The starting design is a nanobody set against a tryptophan synthase beta chain-like protein from Gammaproteobacteria.

Target: MRLIDNMVLEELFVQARSADRKRTHLLLHASHQEKVQRLLIAMVEGSYVEAHFHELPHQWEMFIVLQGEVQVCLHDEAGKVRQEQHFGPAHEAMIVELAPGDIHSVTCISERALLLEVKEGPFDPSFAKAFIQ

Starting nanobody: QVQLVESGGGLVQPGGSLRLSCAASGFTVKYRMMYWVRQAPGKGPEWLSHMTPLLGITKYTDSVKGRFTISRDNAKNTLYLQMNSLKPDDTAVYYCVALEYDFGQFLYWGQGTQVTVSS

In silico complex, binder last:
């Protein structure tokens, strides 16, 4: 049994506040070769994840906003926002699933936010995250 | 700002022992997936061992299981590889590797330290 308690979570937020990106992560899977990969993401206000997508044709991912509030935007290939949604326990939705190839950005719009990310593994370094230029 | 600096390599006789160190800066070792990888001349990289964040659960490839031990000292922000019962086939450059995540997975490699096992 592994407990991810409030002390661990507060340490993640301390790390996020001191990071240039205003966020940090904690991997929960035992190996990058696992078929289901899980991680926590701690974000603080002003953290912005630029528009990106995952090139693997079957690589779905899901975000669950456990605390706080994030904005997720879908973008077209020209970088224009086509859809915008807020997620969190205080909103109509706190779970978002992204299909492979969905171009998306993520912004922490509350003082802090905690996300659980679940995605298809295994990790293959040759198919790392691709960015829109 | 992320740096990984390996040390502790050298020449050792078969059956000998070495302890490799990896001093990390720019991140906290306790909160990252950490790896030891080696590359022998003319071969591709071999992923030897890793340690998970927090609990520090360890995994080993079969070729080193029972002989090598990965560990960390969180106060020194340092990863270690204790290598016992060394064989000539263990001759390689040994790398410390950290997995970083930022909505995509990235690998940070150290410079490597040479280990040579010969009589």
């Amino acid at each position: 049994m592994r407990l991810i308690d409030n002390m661990v979570l507060e340490e993640l937020f301390v790390q996020a506040r001191s990071a240039d990106r205003k966020r940090t992560h904690l991997l929960l899977h035992a190996s990058h070769q696992e078929k289901v990969q899980r991680l926590l993401i701690a974000m603080v206000e002003g953290s912005y994840v630029e528009a990106h997508f995952h090139e693997l044709p079957h690589q779905w991912e899901m975000f669950i906003v456990l605390q706080g509030e994030v904005q997720v935007c879908l973008h077209d290939e020209a970088g224009k926002v086509r859809q915008e949604q807020h997620f969190g326990p205080a909103h109509e939705a706190m779970i978002v699933e992204l299909a492979p190839g969905d171009i998306h950005s993520v912004t922490c719009i509350s003082e802090r936010a905690l996300l659980l990310e679940v995605k298809e593994g295994p990790f293959d370094p040759s198919f790392a995250k691709a960015f829109i230029q | 700002q992320v740096q990984l600096v390996e040390s502790g390599g050298g020449l050792v006789q078969p059956g000998g022992s070495l302890r490799l160190s990896c001093a990390a800066s720019g991140f906290t070792v306790k909160y990252r997936m950490m790896y030891w990888v080696r590359q022998a001349p003319g071969k591709g990289p071999e992923w030897l061992s890793h340690m998970t964040p927090l609990l520090g659960i360890t995994k080993y490839t079969d070729s080193v299981k029972g002989r090598f031990t990965i560990s960390r000292d969180n106060a020194k922000n340092t990863l270690y590889l204790q290598m016992n019962s060394l064989k000539p086939d263990d001759t390689a450059v040994y790398y410390c590797v950290a997995l970083e995540y930022d909505f995509g997975q990235f690998l940070y490699w150290g410079q490597g330290t040479q280990v040579t096992v010969s009589s």

Residues are numbered sequentially along each chain, without an antibody scheme. The binder's CDR1 lies against a helix and the strand carrying the target's His25. CDR2 covers the target's N-terminus and the loop around its Ala30, while CDR3 reaches across the strands. Every structure here is computed, and so is every verdict on binding; nothing is measured.

What happens with R32Y and L54I together? The binder's Arg32 hydrogen-bonds to the target's Thr24 and His25 backbone, and binder Leu54 touches target Val8 and Leu26.

Prediction: The variant ranks worse than the start and cannot be placed reliably. Either mutation could be responsible.

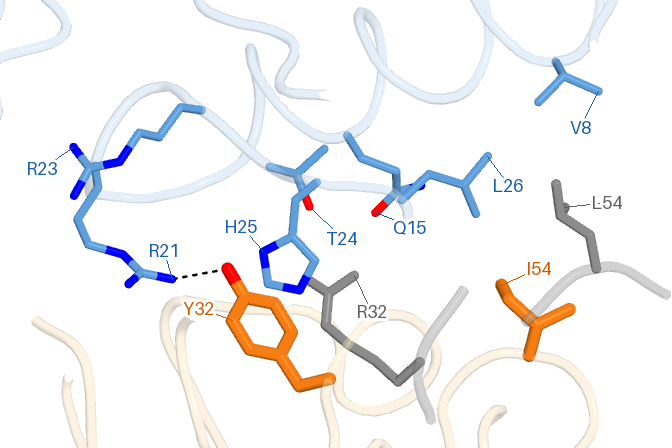
R32Y and L54I, with old side chains in gray, new ones in orange and target residues, including Val8, Thr24, His25 and Leu26, in blue. Dashes in these pictures mark polar contacts in a single prediction; the discussion ignores those that don't recur across predictions.

What about G104W, in CDR3? The binder's Gly104 has no lasting contact with the target.

Prediction: It ranks far worse, with no dependable binding geometry. The loop may need glycine's flexibility, or lack room for an indole.

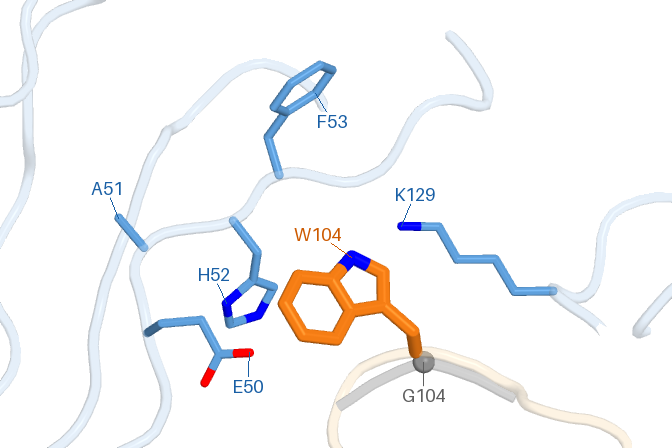
G104W near the target's His52, Phe53 and Lys129.

How does T52S fare? The binder's Thr52 rests against the target's Ala30.

Prediction: This variant ranks better and becomes the running best. Ser52 still touches Ala30, now joined by the binder's Ile57. Binder His50 shifts its hydrogen bond from the Ala30 backbone to target Ser31. Removing a methyl group probably lets CDR2 settle more comfortably against this loop.

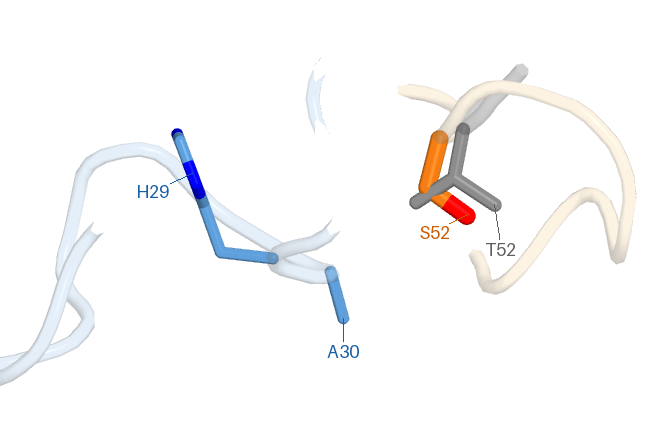
T52S beside the target's His29 and Ala30.

With Ser52 in place, what does R32Y do alone? The binder's Arg32 still lies along the target's His25, hydrogen-bonding to its backbone and to Thr24.

Prediction: The ranking is far lower, and no convincing pose emerges. A rigid phenol probably cannot reproduce the bonds made by arginine's long, flexible side chain.

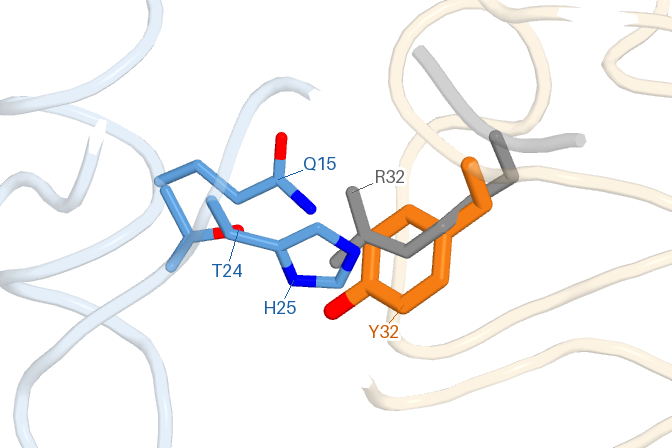
R32Y with the target's Gln15, Thr24 and His25.

What does an added hydroxyl do in F103Y? The binder's Phe103 sits among the target's Ile41, Val49, His52 and Phe63.

Prediction: The variant ranks far worse. Tyr103 keeps Val49 but trades the other partners for target Arg21, and binder Arg32 loses its hold on target His25. The hydroxyl seems poorly accommodated in this largely nonpolar pocket, displacing the ring.

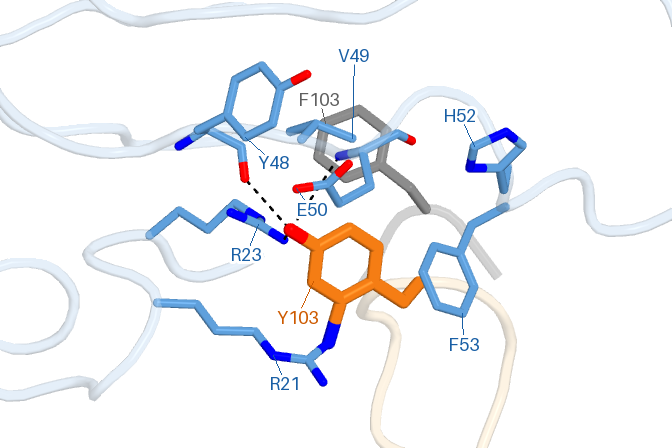
F103Y with the target's Arg21, Val49 and His52.

Suppose S52I comes with Y101K? The binder's Ser52 touches target Ala30. Binder Tyr101 contacts the target's His25 and Leu39, and hydrogen-bonds to Glu117 and, through its backbone, to His25.

Prediction: This pair ranks far lower and finds no trustworthy placement. Isoleucine may crowd Ala30, and lysine lacks tyrosine's flat face, but their effects cannot be separated.

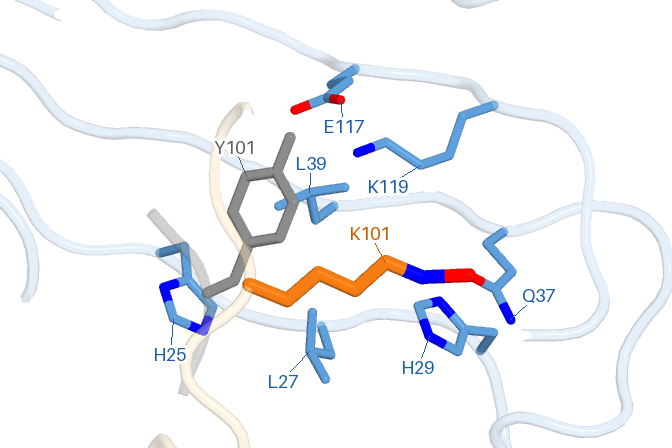
Y101K among the target's His25, Leu39, Glu117 and Lys119.

What follows from P53G? The binder's Pro53 lies against the target's Leu26 and Leu27.

Prediction: It ranks far worse. Gly53 makes no persistent contact, and new contacts elsewhere do not compensate. Proline likely provides both a nonpolar surface for the leucines and stiffness for CDR2.

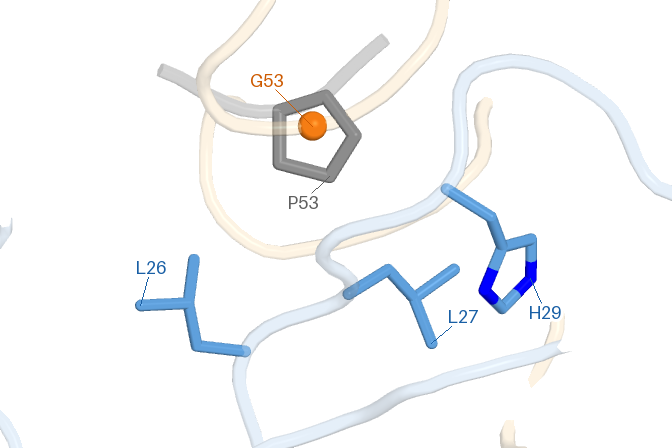
P53G by the target's Leu26, Leu27 and His29.

How do L54P and L107F do together? The binder's Leu54 touches target Leu26. Binder Leu107 meets the target's Pro125, Ala128 and Ala130, and forms backbone hydrogen bonds with Lys129 and Phe131.

Prediction: The result ranks far lower, its pose unresolved. Proline could distort CDR2, or phenylalanine could crowd the target's C-terminal stretch; neither is tested alone.

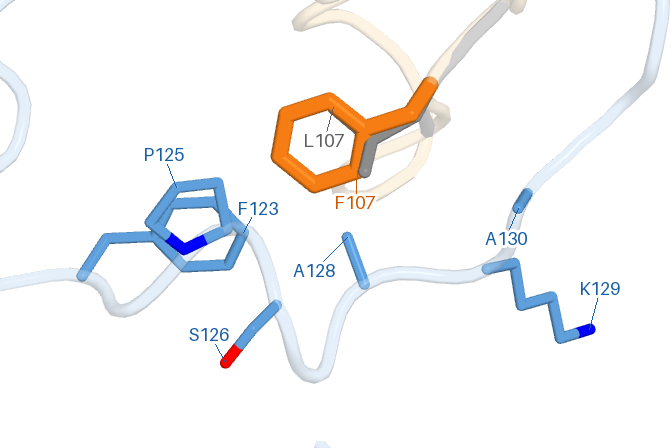
L107F laid onto the earlier design's pose, near the target's Pro125, Ala128 and Ala130.

And K30R with L55F? The binder's Lys30 has no regular partner on the target, while binder Leu55 touches target Arg2.

Prediction: The variant ranks higher, so both mutations join Ser52 in the running best. Arg30 has no regular partner either, but Phe55 reaches the target's Ile4 as well as Arg2. Binder Ile57 also gains Arg2, and binder Leu99 contacts target Phe123. A broad ring suiting the target's N-terminus is the likelier explanation, though Arg30 may contribute.

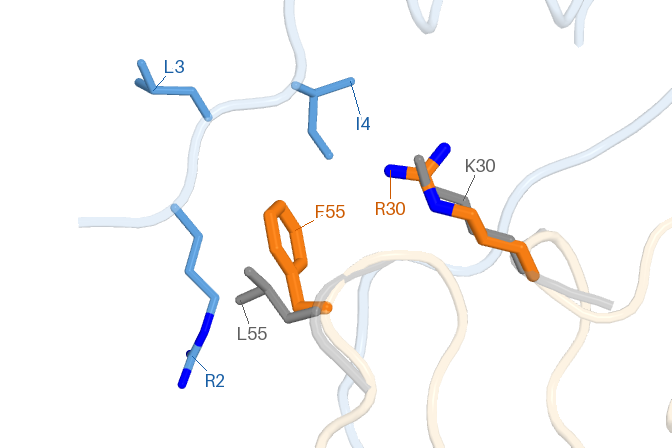
L55F and K30R, with the target's Arg2, Leu3 and Ile4.

What, then, does F55G do? The binder's Phe55 covers the target's Arg2 and Ile4.

Prediction: It ranks far worse than the running best. Gly55 holds neither residue, and binder Ile57 loses Arg2 too. This suggests that the side chain at 55 supports a shared patch of contact.

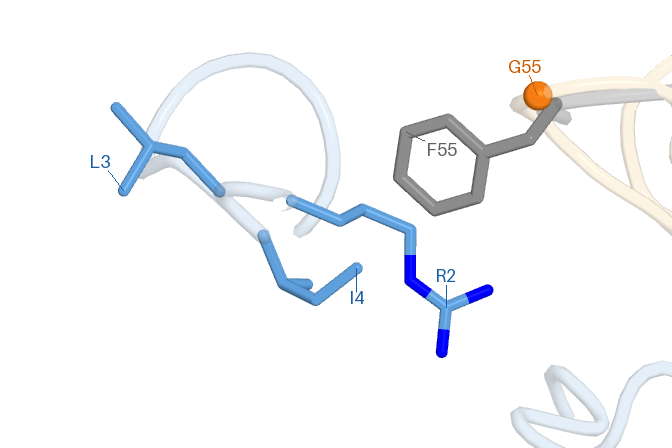
F55G opposite the target's Arg2, Leu3 and Ile4.

What if Y31Q is combined with S52V? The binder's Tyr31 leans on the target helix at Glu11 and Leu12, and binder Ser52 meets target Ala30.

Prediction: The combination ranks far lower, and its position on the target is uncertain. Glutamine removes an aromatic face, while valine restores the branching that threonine had. Either could matter.

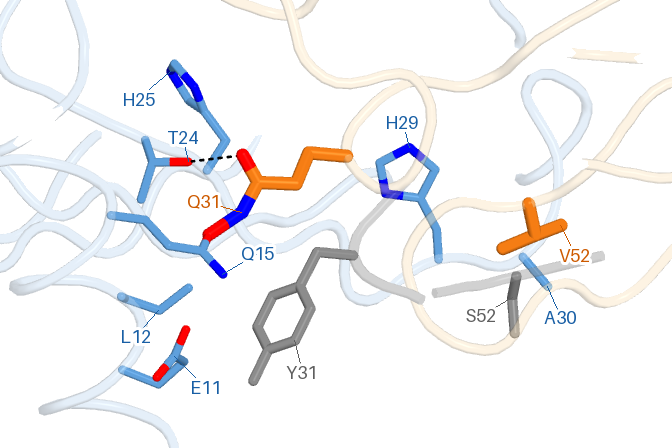
Y31Q and S52V with the target's Glu11, Leu12 and Ala30.

How does H50Q turn out? The binder's His50 hydrogen-bonds to the target's Ser31 and touches both Ser31 and His32.

Prediction: The variant ranks far worse. Gln50 still touches Ser31, but bonds to the target's Ala30 backbone instead and loses His32. The binder's framework Trp47 also loses target Pro125. Hydrogen bonding alone seems insufficient, and the imidazole's shape probably counts.

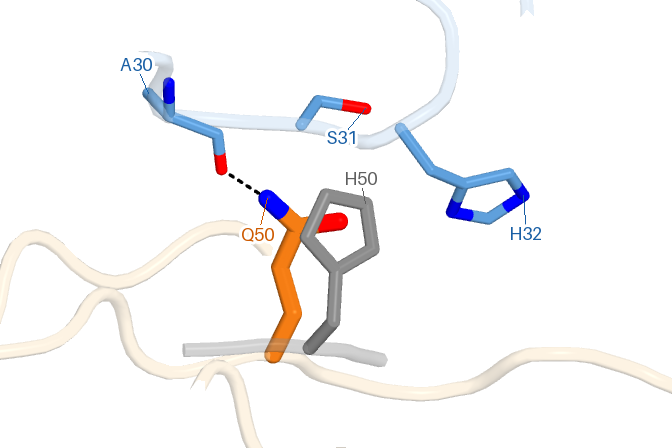
H50Q beside the target's Ala30, Ser31 and His32.

What about F55R? The binder's Phe55 again starts against the target's Arg2 and Ile4.

Prediction: This one ranks worse. Arg55 touches Arg2, bringing like charges together, but misses Ile4, and binder Ile57 loses Arg2. The long side chain keeps some contact, which may explain why it costs less than glycine.

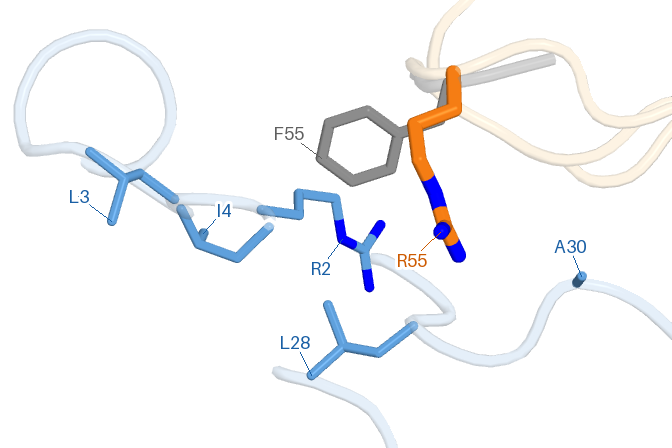
F55R with the target's Arg2, Ile4 and Leu28.

Where do E100N and Y101R lead? The binder's Glu100 only grazes target His25. Binder Tyr101 lies against the target's His25, Leu39 and Ile41, with hydrogen bonds to His25 and Glu117.

Prediction: They rank far lower, yielding no reliable pose. Tyr101 has more contact to lose, and arginine could be repelled by the target's nearby Lys119, but Asn100 may share the blame.

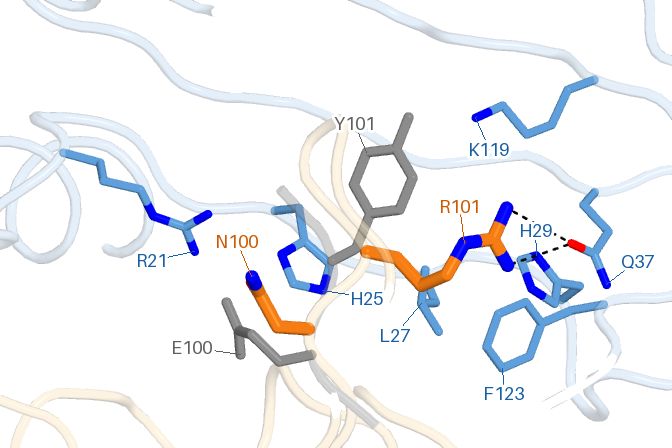
Y101R and E100N near the target's Arg21, His25 and Lys119.

What comes of Y31F with I57S? The binder's Tyr31 touches target Glu11 and Leu12, and binder Ile57 spans target Arg2 and Ala30.

Prediction: The variant ranks worse. Phe31 adds the target's Val8, Gln15 and Leu26, and binder Arg30 forms a salt bridge with Glu11, but Ser57 keeps only Ala30. Losing isoleucine's nonpolar reach may outweigh those gains.

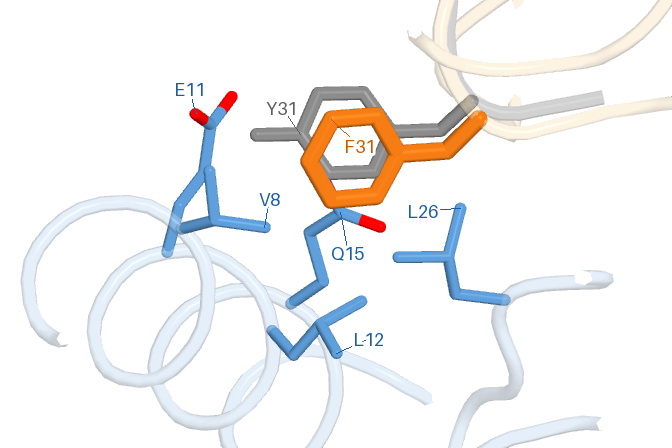
Y31F against the target's Val8, Glu11, Leu12, Gln15 and Leu26.

And if Y31F is paired with F103W? The binder's Tyr31 rests on target Glu11 and Leu12, while binder Phe103 occupies the pocket of target Ile41, Val49, His52 and Phe63.

Prediction: It ranks about level, and the running best stands. Phe31 again spreads its contacts, and the Arg30 salt bridge reappears. Trp103 loses Phe63, adds the target's Arg23, Met43 and Val106, and hydrogen-bonds to its Glu61. The pocket apparently accepts a larger ring whose polar group finds a partner, though the two mutations might offset each other.

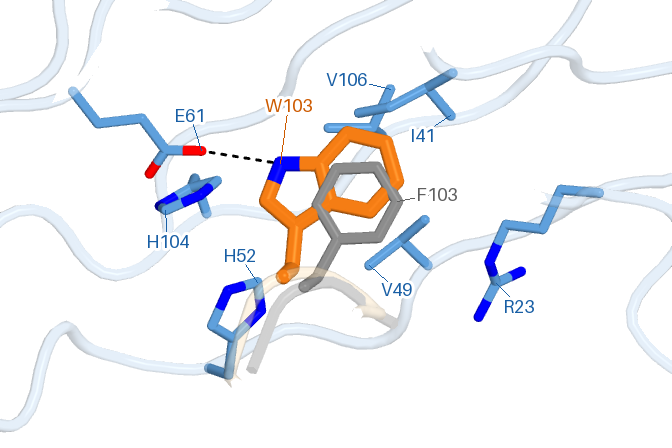
F103W among the target's Arg23, Ile41, Val49, His52, Glu61 and Val106.

The best design overall carries K30R, T52S and L55F. It ranks far better than the start, and its predicted interface is moderately confident.

Final nanobody: QVQLVESGGGLVQPGGSLRLSCAASGFTVRYRMMYWVRQAPGKGPEWLSHMSPLFGITKYTDSVKGRFTISRDNAKNTLYLQMNSLKPDDTAVYYCVALEYDFGQFLYWGQGTQVTVSS

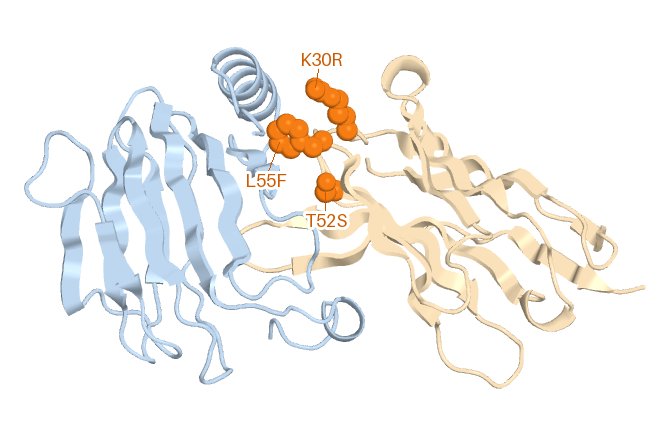
The final complex, with the target pale blue, the binder pale orange and the side chains that differ from the start as orange spheres.

So what does this target want? In CDR1, the predictions favor Arg32 bonding to the target's Thr24 and His25, and probably an aromatic residue at 31 against the helix. In CDR2, they favor His50 and a small Ser52 at the target's Ala30–His32 loop, Pro53 against its leucines, and Phe55, probably helped by Ile57, over its N-terminus. In CDR3, they favor Phe103 in the nonpolar pocket, with tryptophan a possible alternative, and glycine at 104. Tyr101 also looks worth keeping, although it is only ever changed in pairs, and Asp102 forms salt bridges with the target's Arg21 and Arg23 but goes untested.

On the binder, the predictions argue against tyrosine at 32 or 103, glutamine at 50, glycine at 53 or 55, tryptophan at 104, and a positive charge facing the target's Arg2. More tentatively, they discourage branched residues at 52 and basic ones at 101.